User: The target is a DUF433 domain-containing protein from a Chloroflexota bacterium.

Target sequence: MATSKTKLHDERLIAEHVEPKDFRAGGRADARTSGGVPIWALIGHLRVVEGGVDEVASAYDLPREEVEAALAYYRRNKAYIDARLLLNSD

Starting nanobody, numbered sequentially along the chain: QVQLVESGGGLVQAGGSLRLSCAASGSTSGIFITGWYRQAPGKQRELVAVINDEGEKYYADSVEGRSTISSDNAKNTVYLQLSSLKPEDTAVYYCNALQSGSSPHRRLYKYWGQGTQVTVSS

The two are predicted to dock like this:
């Protein structure tokens, strides 16, 4: 169960670092960080690395906070991101 | 390794219902999402519904309100209940799944079933 402090932190991360391109219906699965990387791509990479957030941030040349924002967004949109990841995985 | 086997397809009248099953066997630990896709003749494969390991669900617009995806973890089986079927729902329905591998083979593995035919007559 998330605390009020954790929820506020996640909301700040999403507000600062996650960008929808437009307001079209169904755009939640295609959200990206302000650095331009799709959330689903970061989540897929996070599932296969041992070094977690720091390793993914380094690999994509992104601030750590953008990868943390991807995780925060994922927690609220898990089904949408998982569906997008399933669609693009080989 | 994981094997996915679909069942429950068949011929049904418009307005009818079917329940499709996707049974997973083998080393199923680490599967975190299972989806249903369909492909009609001459069309691209399209996503129908998805369920993840927390029970969260996603439905394509074309089946929203007419389908229910669910899981029975004891049987390693995911179900897709289709209702109010239309001729446009005629397709081969496939399940697939993503599995997160554990060390030392840390990667995502994707599995597909063989498909089950759904035919909706007018």
């Amino acid at each position: 169960m998330a605390t009020s402090k954790t929820k506020l932190h996640d909301e700040r991360l999403i507000a600062e670092h996650v960008e929808p391109k437009d307001f079209r219906a169904g755009g939640r699965a295609d959200a990206r960080t302000s650095g331009g990387v799709p959330i689903w791509a970061l989540i897929g990479h996070l599932r296969v690395v041992e070094g977690g957030v720091d390793e993914v941030a380094s690999a994509y040349d992104l601030p750590r906070e953008e990868v943390e924002a991807a995780l925060a967004y994922y927690r609220r949109n898990k089904a949408y991101i998982d569906a997008r990841l399933l669609l693009n995985s080989d | 390794q994981v094997q996915l086997v679909e069942s429950g397809g068949g011929l049904v009248q418009a307005g009818g219902s079917l329940r499709l099953s996707c049974a997973a066997s083998g080393s199923t630990s680490g599967i975190f999402i299972t989806g249903w896709y369909r492909q009609a003749p001459g069309k691209q494969r399209e996503l129908v519904a998805v369920i993840n390991d927390e029970g969260e669900k996603y439905y394509a617009d074309s089946v929203e309100g007419r389908s229910t995806i669910s899981s029975d973890n004891a049987k390693n089986t995911v179900y897709l209940q289709l209702s109010s079927l239309k001729p446009e729902d005629t397709a081969v329905y496939y399940c697939n799944a993503l599995q997160s591998g554990s060390s030392p083979h840390r990667r995502l593995y994707k599995y597909w079933g063989q498909g089950t035919q759904v035919t909706v007559s007018s």

Reply: All structures and binding outcomes discussed here are computational predictions, not measurements.

User: The first round is R106K, in the binder's CDR3. What happens?

Reply: It is predicted to be neutral, so the starting design remains the incumbent. R106 lies against the target's E50, and lysine keeps the positive charge that suits that acidic neighbor. The variant has no reliable pose, however, so whether lysine keeps the contact is uncertain.

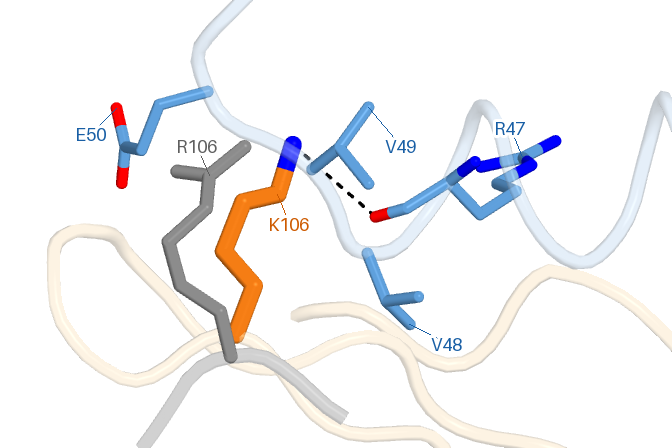
R106K near target residues R47, V48 and E50, with the old side chain gray, the new one orange and the target blue. In every panel, a dashed line is a polar contact in that particular model; the description keeps to bonds found in a majority of the models.

User: What about F32S, in CDR1?

Reply: This scores below the incumbent and is dropped. F32 rests against the target's R47 and L85. The variant cannot be placed with confidence, but a small, polar serine probably fails to cover the surface that the ring does.

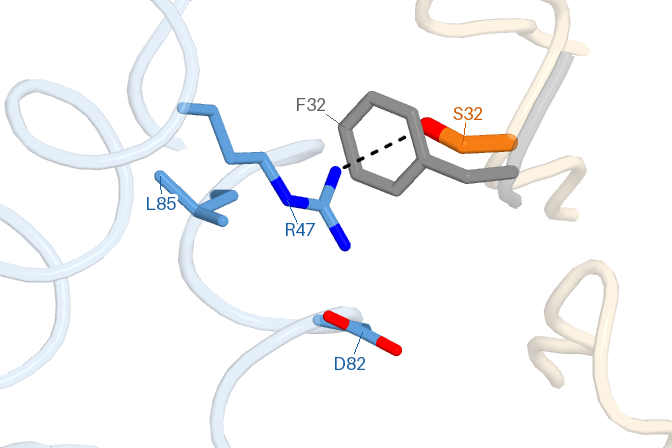
F32S beside target residues R47, D82 and L85.

User: Next come D53P in CDR2, with L98R and S100D in CDR3.

Reply: The combination is expected to hurt and is not kept. In the incumbent, D53 has no steady partner, L98 packs against the target's L85, L86 and S89, and S100 grazes its R47. Putting a charge against those leucines could be costly, but with three changes and no dependable pose, the cause stays open.

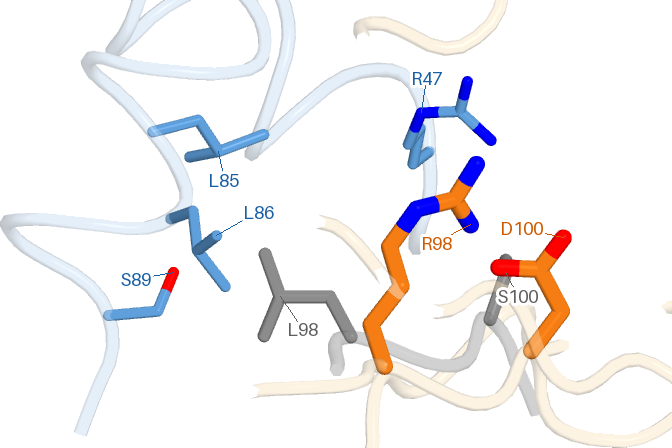
L98R and S100D laid onto the earlier pose, near target residues R47, L85, L86 and S89.

User: And N96S, in CDR3?

Reply: It scores above the starting design and becomes the incumbent. N96 presses against the target's L86, whereas serine only brushes it. The binder's K110 now packs against L86, though it loses a hydrogen bond to the backbone of the target's S89. A smaller polar group may be easier to accommodate beside that leucine.

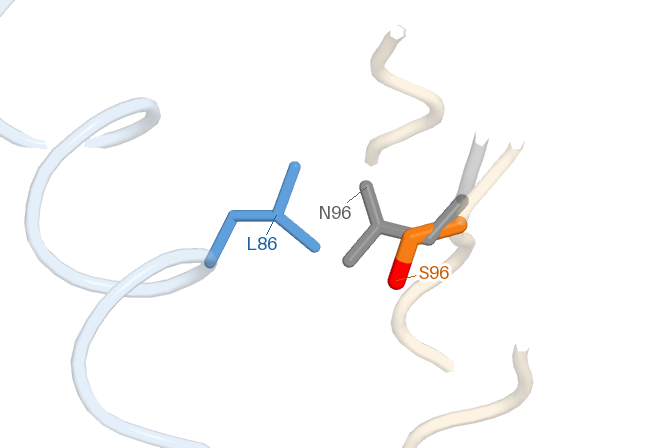
N96S next to target residue L86.

User: What does S100V do, in the same loop?

Reply: By the model, this design is far more likely to bind, and it takes over. Serine only skims the target's R47 and V48, while valine packs against R47, plausibly because its methyl groups suit the nonpolar stretch of the arginine side chain. The binder's R106 also gains a hydrogen bond to the R47 backbone, and its E54 gains contact with the target's K78.

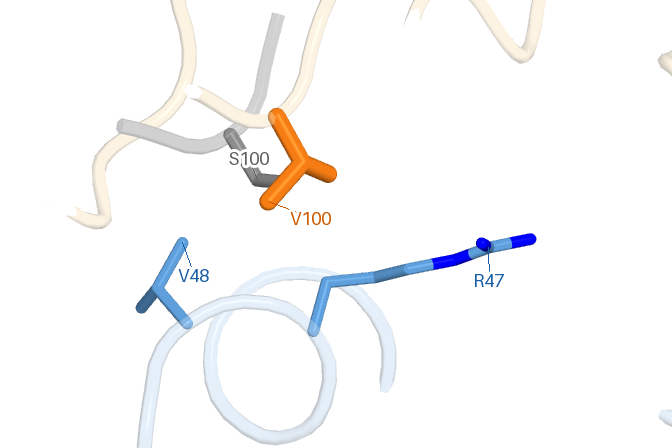
S100V with target residues R47 and V48.

User: How does I33L fare, in CDR1?

Reply: It is predicted to be deleterious, so isoleucine stays. Both side chains contact the target's D82, L85 and L86, and the binder's Y37 and V50 even add interactions with L86. The contacts do not explain this loss.

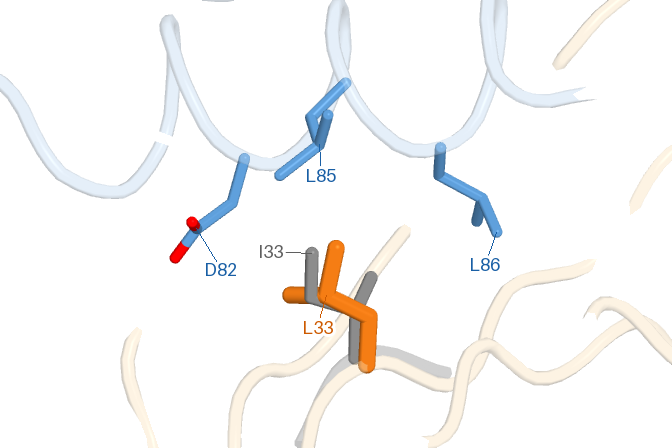
I33L among target residues D82, L85 and L86.

User: And N52K, in CDR2?

Reply: This is predicted to destabilize the complex greatly and is discarded. N52 hydrogen-bonds to the target's D82. Lysine could in principle pair with that aspartate, yet no trustworthy pose emerges. The site may need a short, neutral partner, especially with the target's positive R47 and K78 nearby.

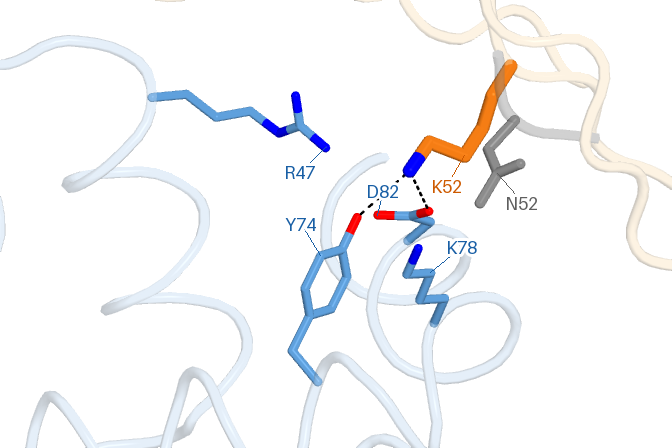
N52K near target residues R47, Y74, K78 and D82.

User: Suppose T34M in CDR1 comes with L108Y and K110W in CDR3.

Reply: That design scores far below the incumbent and is set aside. T34 only grazes the target's L86, but L108 packs against its G44 and V48, and K110 bonds to its L86 backbone, touches S89 and forms a salt bridge with D90. Tryptophan cannot make that bridge, and larger side chains may crowd the interface. Without a credible pose, neither idea can be checked.

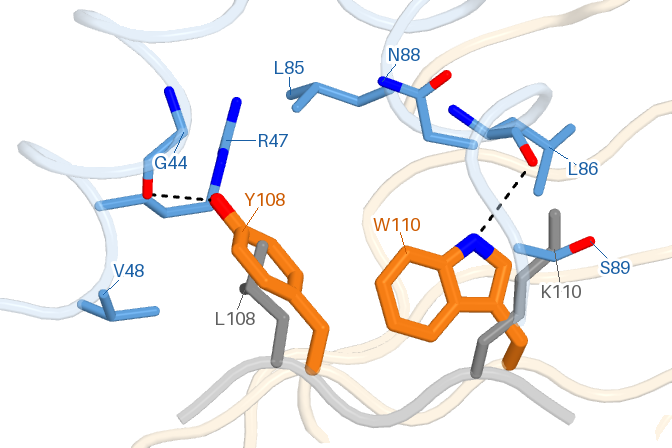
L108Y and K110W near target residues G44, V48, L86 and S89.

User: What about K57T in CDR2, plus S103G and L108I in CDR3?

Reply: Together they are predicted to be neutral, and the incumbent stands. Threonine brushes the target's A79 as lysine does, glycine gives up a faint contact with its E50, and isoleucine covers its G44 and V48 as leucine does. The interface changes little, which fits the outcome.

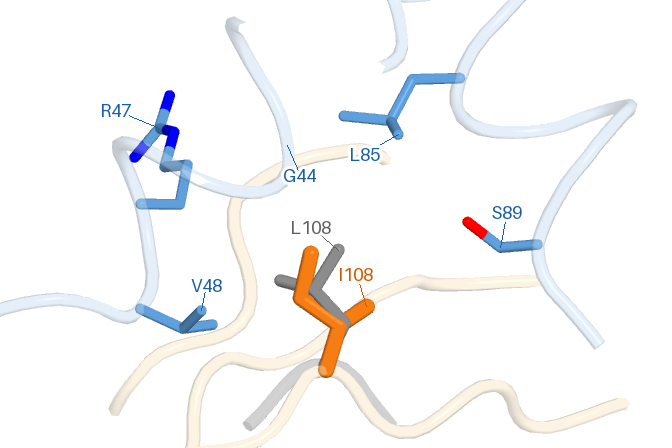
L108I with target residues G44, R47 and V48.

User: How about L98Y, in CDR3?

Reply: It is expected to hurt badly, so leucine stays. Tyrosine still reaches the target's L85 and L86 but loses S89. The binder's F32 loses L85, and its K110 loses both S89 and the D90 salt bridge, gaining a hydrogen bond to the target's N88 backbone. The ring seems too bulky to fit without disturbing its neighbors.

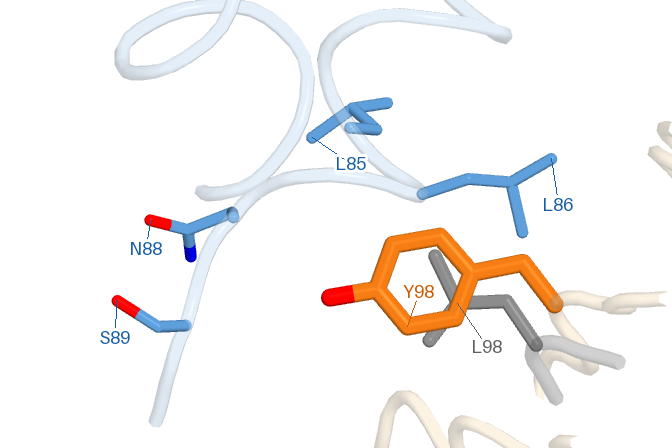
L98Y beside target residues L85, L86, N88 and S89.

User: Now take V50F and Y58A in CDR2, with R106F in CDR3.

Reply: This variant is much less likely to bind, by the model, and is dropped. The binder's F50 extends beyond the target's A83 to A79 and D82, while A58 keeps A79 and Y80 but loses A83. F106 forfeits arginine's hydrogen bond to the target's R47 backbone and its salt bridge with E50. The pose shifts: the binder's Y37 gains a bond to the A83 backbone, but F32 loses R47 and L85, and I33 loses D82. No single change can be blamed.

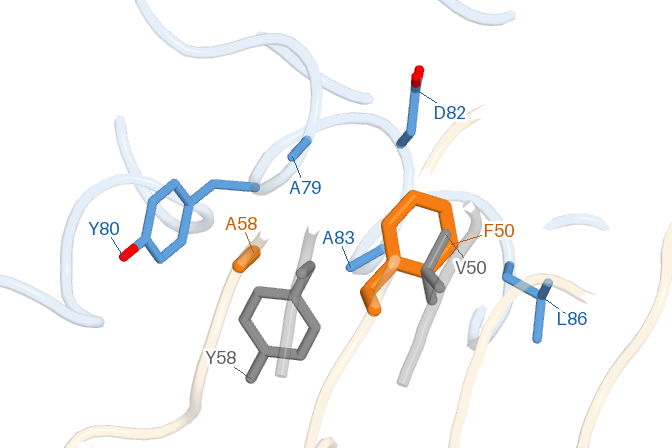
V50F and Y58A with target residues A79, Y80, D82 and A83.

User: What if E56V in CDR2 joins K57T and L108I?

Reply: The set is predicted to be beneficial and becomes the incumbent. E56 touches the target's K78, while valine packs against both K78 and A79. T57 and I108 keep their predecessors' contacts. The binder's D53 gains a salt bridge with the target's R47, although I33 loses L85 and E54 loses K78. Since K57T and L108I appear in an earlier neutral set, added nonpolar packing by V56 is a plausible cause, but no variant isolates it.

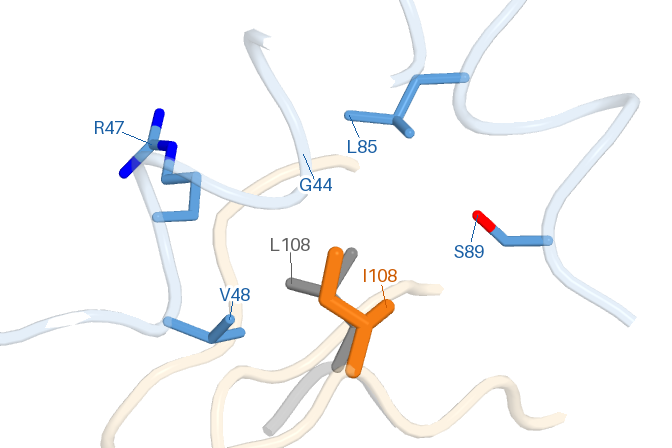
L108I near target residues G44, V48 and L85.

User: What comes of D53Y and V56F in CDR2, with R106W in CDR3?

Reply: They score far below the incumbent and are not kept. Y53 trades the salt bridge with the target's R47 for a glancing touch, and F56 keeps K78 but loses A79. W106 lies against the target's V48 and E50, without arginine's hydrogen bonds to the R47 and V48 backbone. The rings apparently fail to make up for these losses, though their separate effects are unknown.

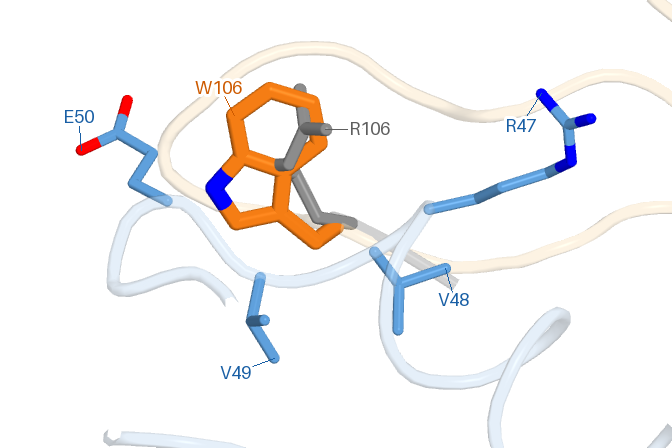
R106W beside target residues R47, V48 and E50.

User: And F32Y, V56M and S96A, one in each CDR?

Reply: A large destabilization of the complex is predicted, so the incumbent holds. The changes add a hydroxyl to the ring against the target's R47 and L85, lengthen the side chain against its K78 and A79, and remove a hydroxyl beside its L86. The variant has no reliable pose, so contacts cannot say which matters.

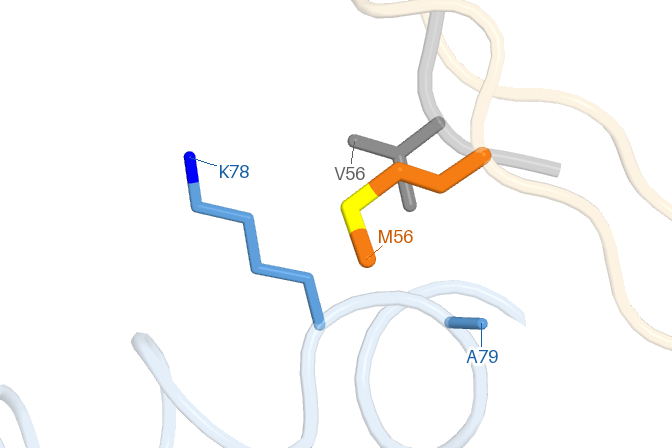
V56M with target residues K78 and A79.

User: What does T57V do, in CDR2?

Reply: It scores level with the incumbent, and threonine stays. Both residues make only marginal contact with the target's A79, so swapping a hydroxyl for a methyl probably matters little here.

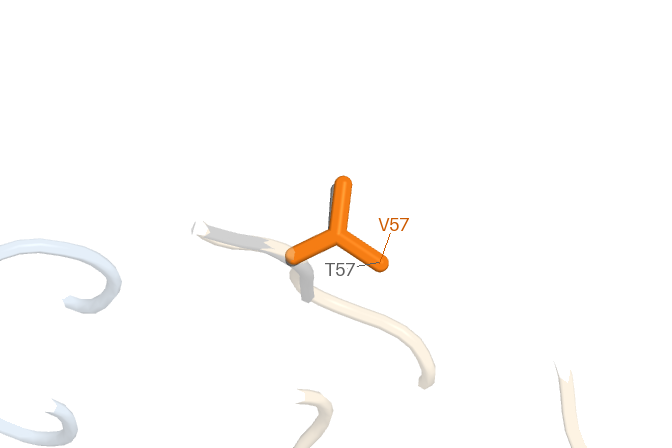
T57V, with no target residue close enough to be drawn.

User: How do I33D, N52S and S103M fare, again one in each CDR?

Reply: They are predicted to be strongly deleterious and are discarded. In the incumbent, I33 packs against the target's D82 and L86, N52 hydrogen-bonds to D82, and S103 hydrogen-bonds to its E50. Aspartate could repel D82, serine may fall short of it, and methionine lacks the hydroxyl for E50. With no dependable pose, these remain possibilities.

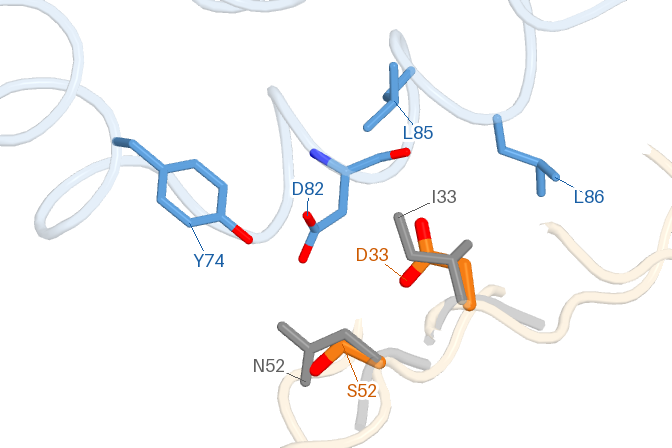
I33D and N52S laid onto the earlier pose, near target residues D82, L85 and L86.

User: And D53E, in CDR2?

Reply: This is predicted to be neutral, so D53 stays. Glutamate keeps the salt bridge with the target's R47, suggesting that either acid can reach it.

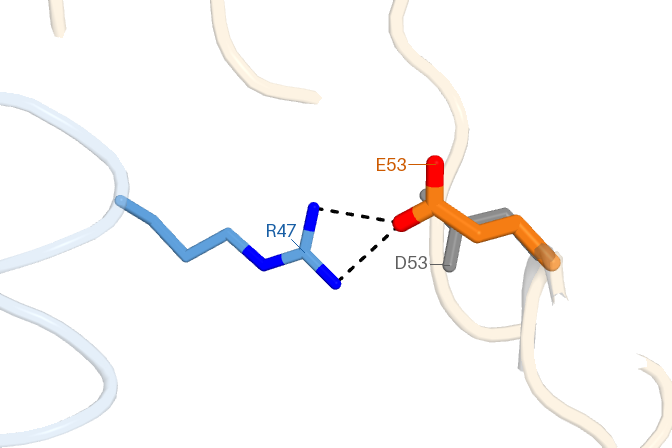
D53E with target residue R47.

User: Which design is best overall?

Reply: The incumbent carrying E56V, K57T, N96S, S100V and L108I. It scores far above the start, and its predicted interface is confident.

Final sequence: QVQLVESGGGLVQAGGSLRLSCAASGSTSGIFITGWYRQAPGKQRELVAVINDEGVTYYADSVEGRSTISSDNAKNTVYLQLSSLKPEDTAVYYCSALQVGSSPHRRIYKYWGQGTQVTVSS

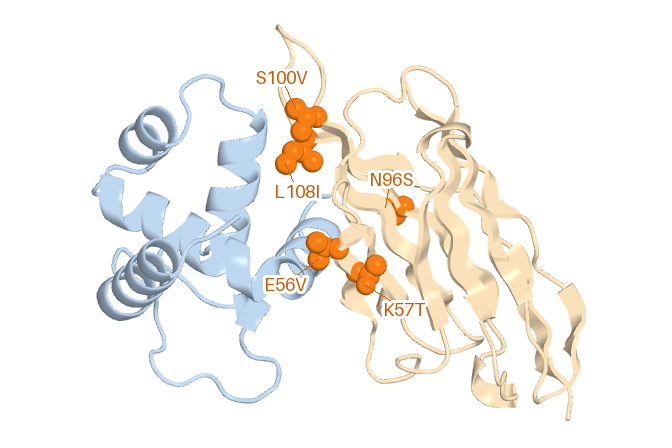
The final complex, with the target pale blue, the binder pale orange and the side chains that differ from the start as orange spheres.

User: What does this target want from a binder?

Reply: The predictions favor close nonpolar packing on the target's helix from K78 to L87. The binder supplies it through F32, I33, V56, Y58 and L98, along with Y37, L47 and V50. Beside the target's L86, a small serine is preferred to asparagine at binder position 96. Around the target's G44, R47 and V48, aliphatic side chains fit: valine at binder position 100, the clearest single gain, and leucine or isoleucine at 108.

The favored design also has specific polar partners. The binder's N52 pairs with the target's D82, an acid at 53 with R47, E54 with K78, S103 with E50, R106 with the R47 and V48 backbone, and K110 with D90 and the L86 backbone. Binder position 57 appears tolerant.

The predictions argue against serine at binder position 32, leucine at 33, lysine at 52 and tyrosine at 98. They also disfavor replacing the charged residues at 53, 106 and 110 with aromatic rings, though that evidence comes only from combined changes.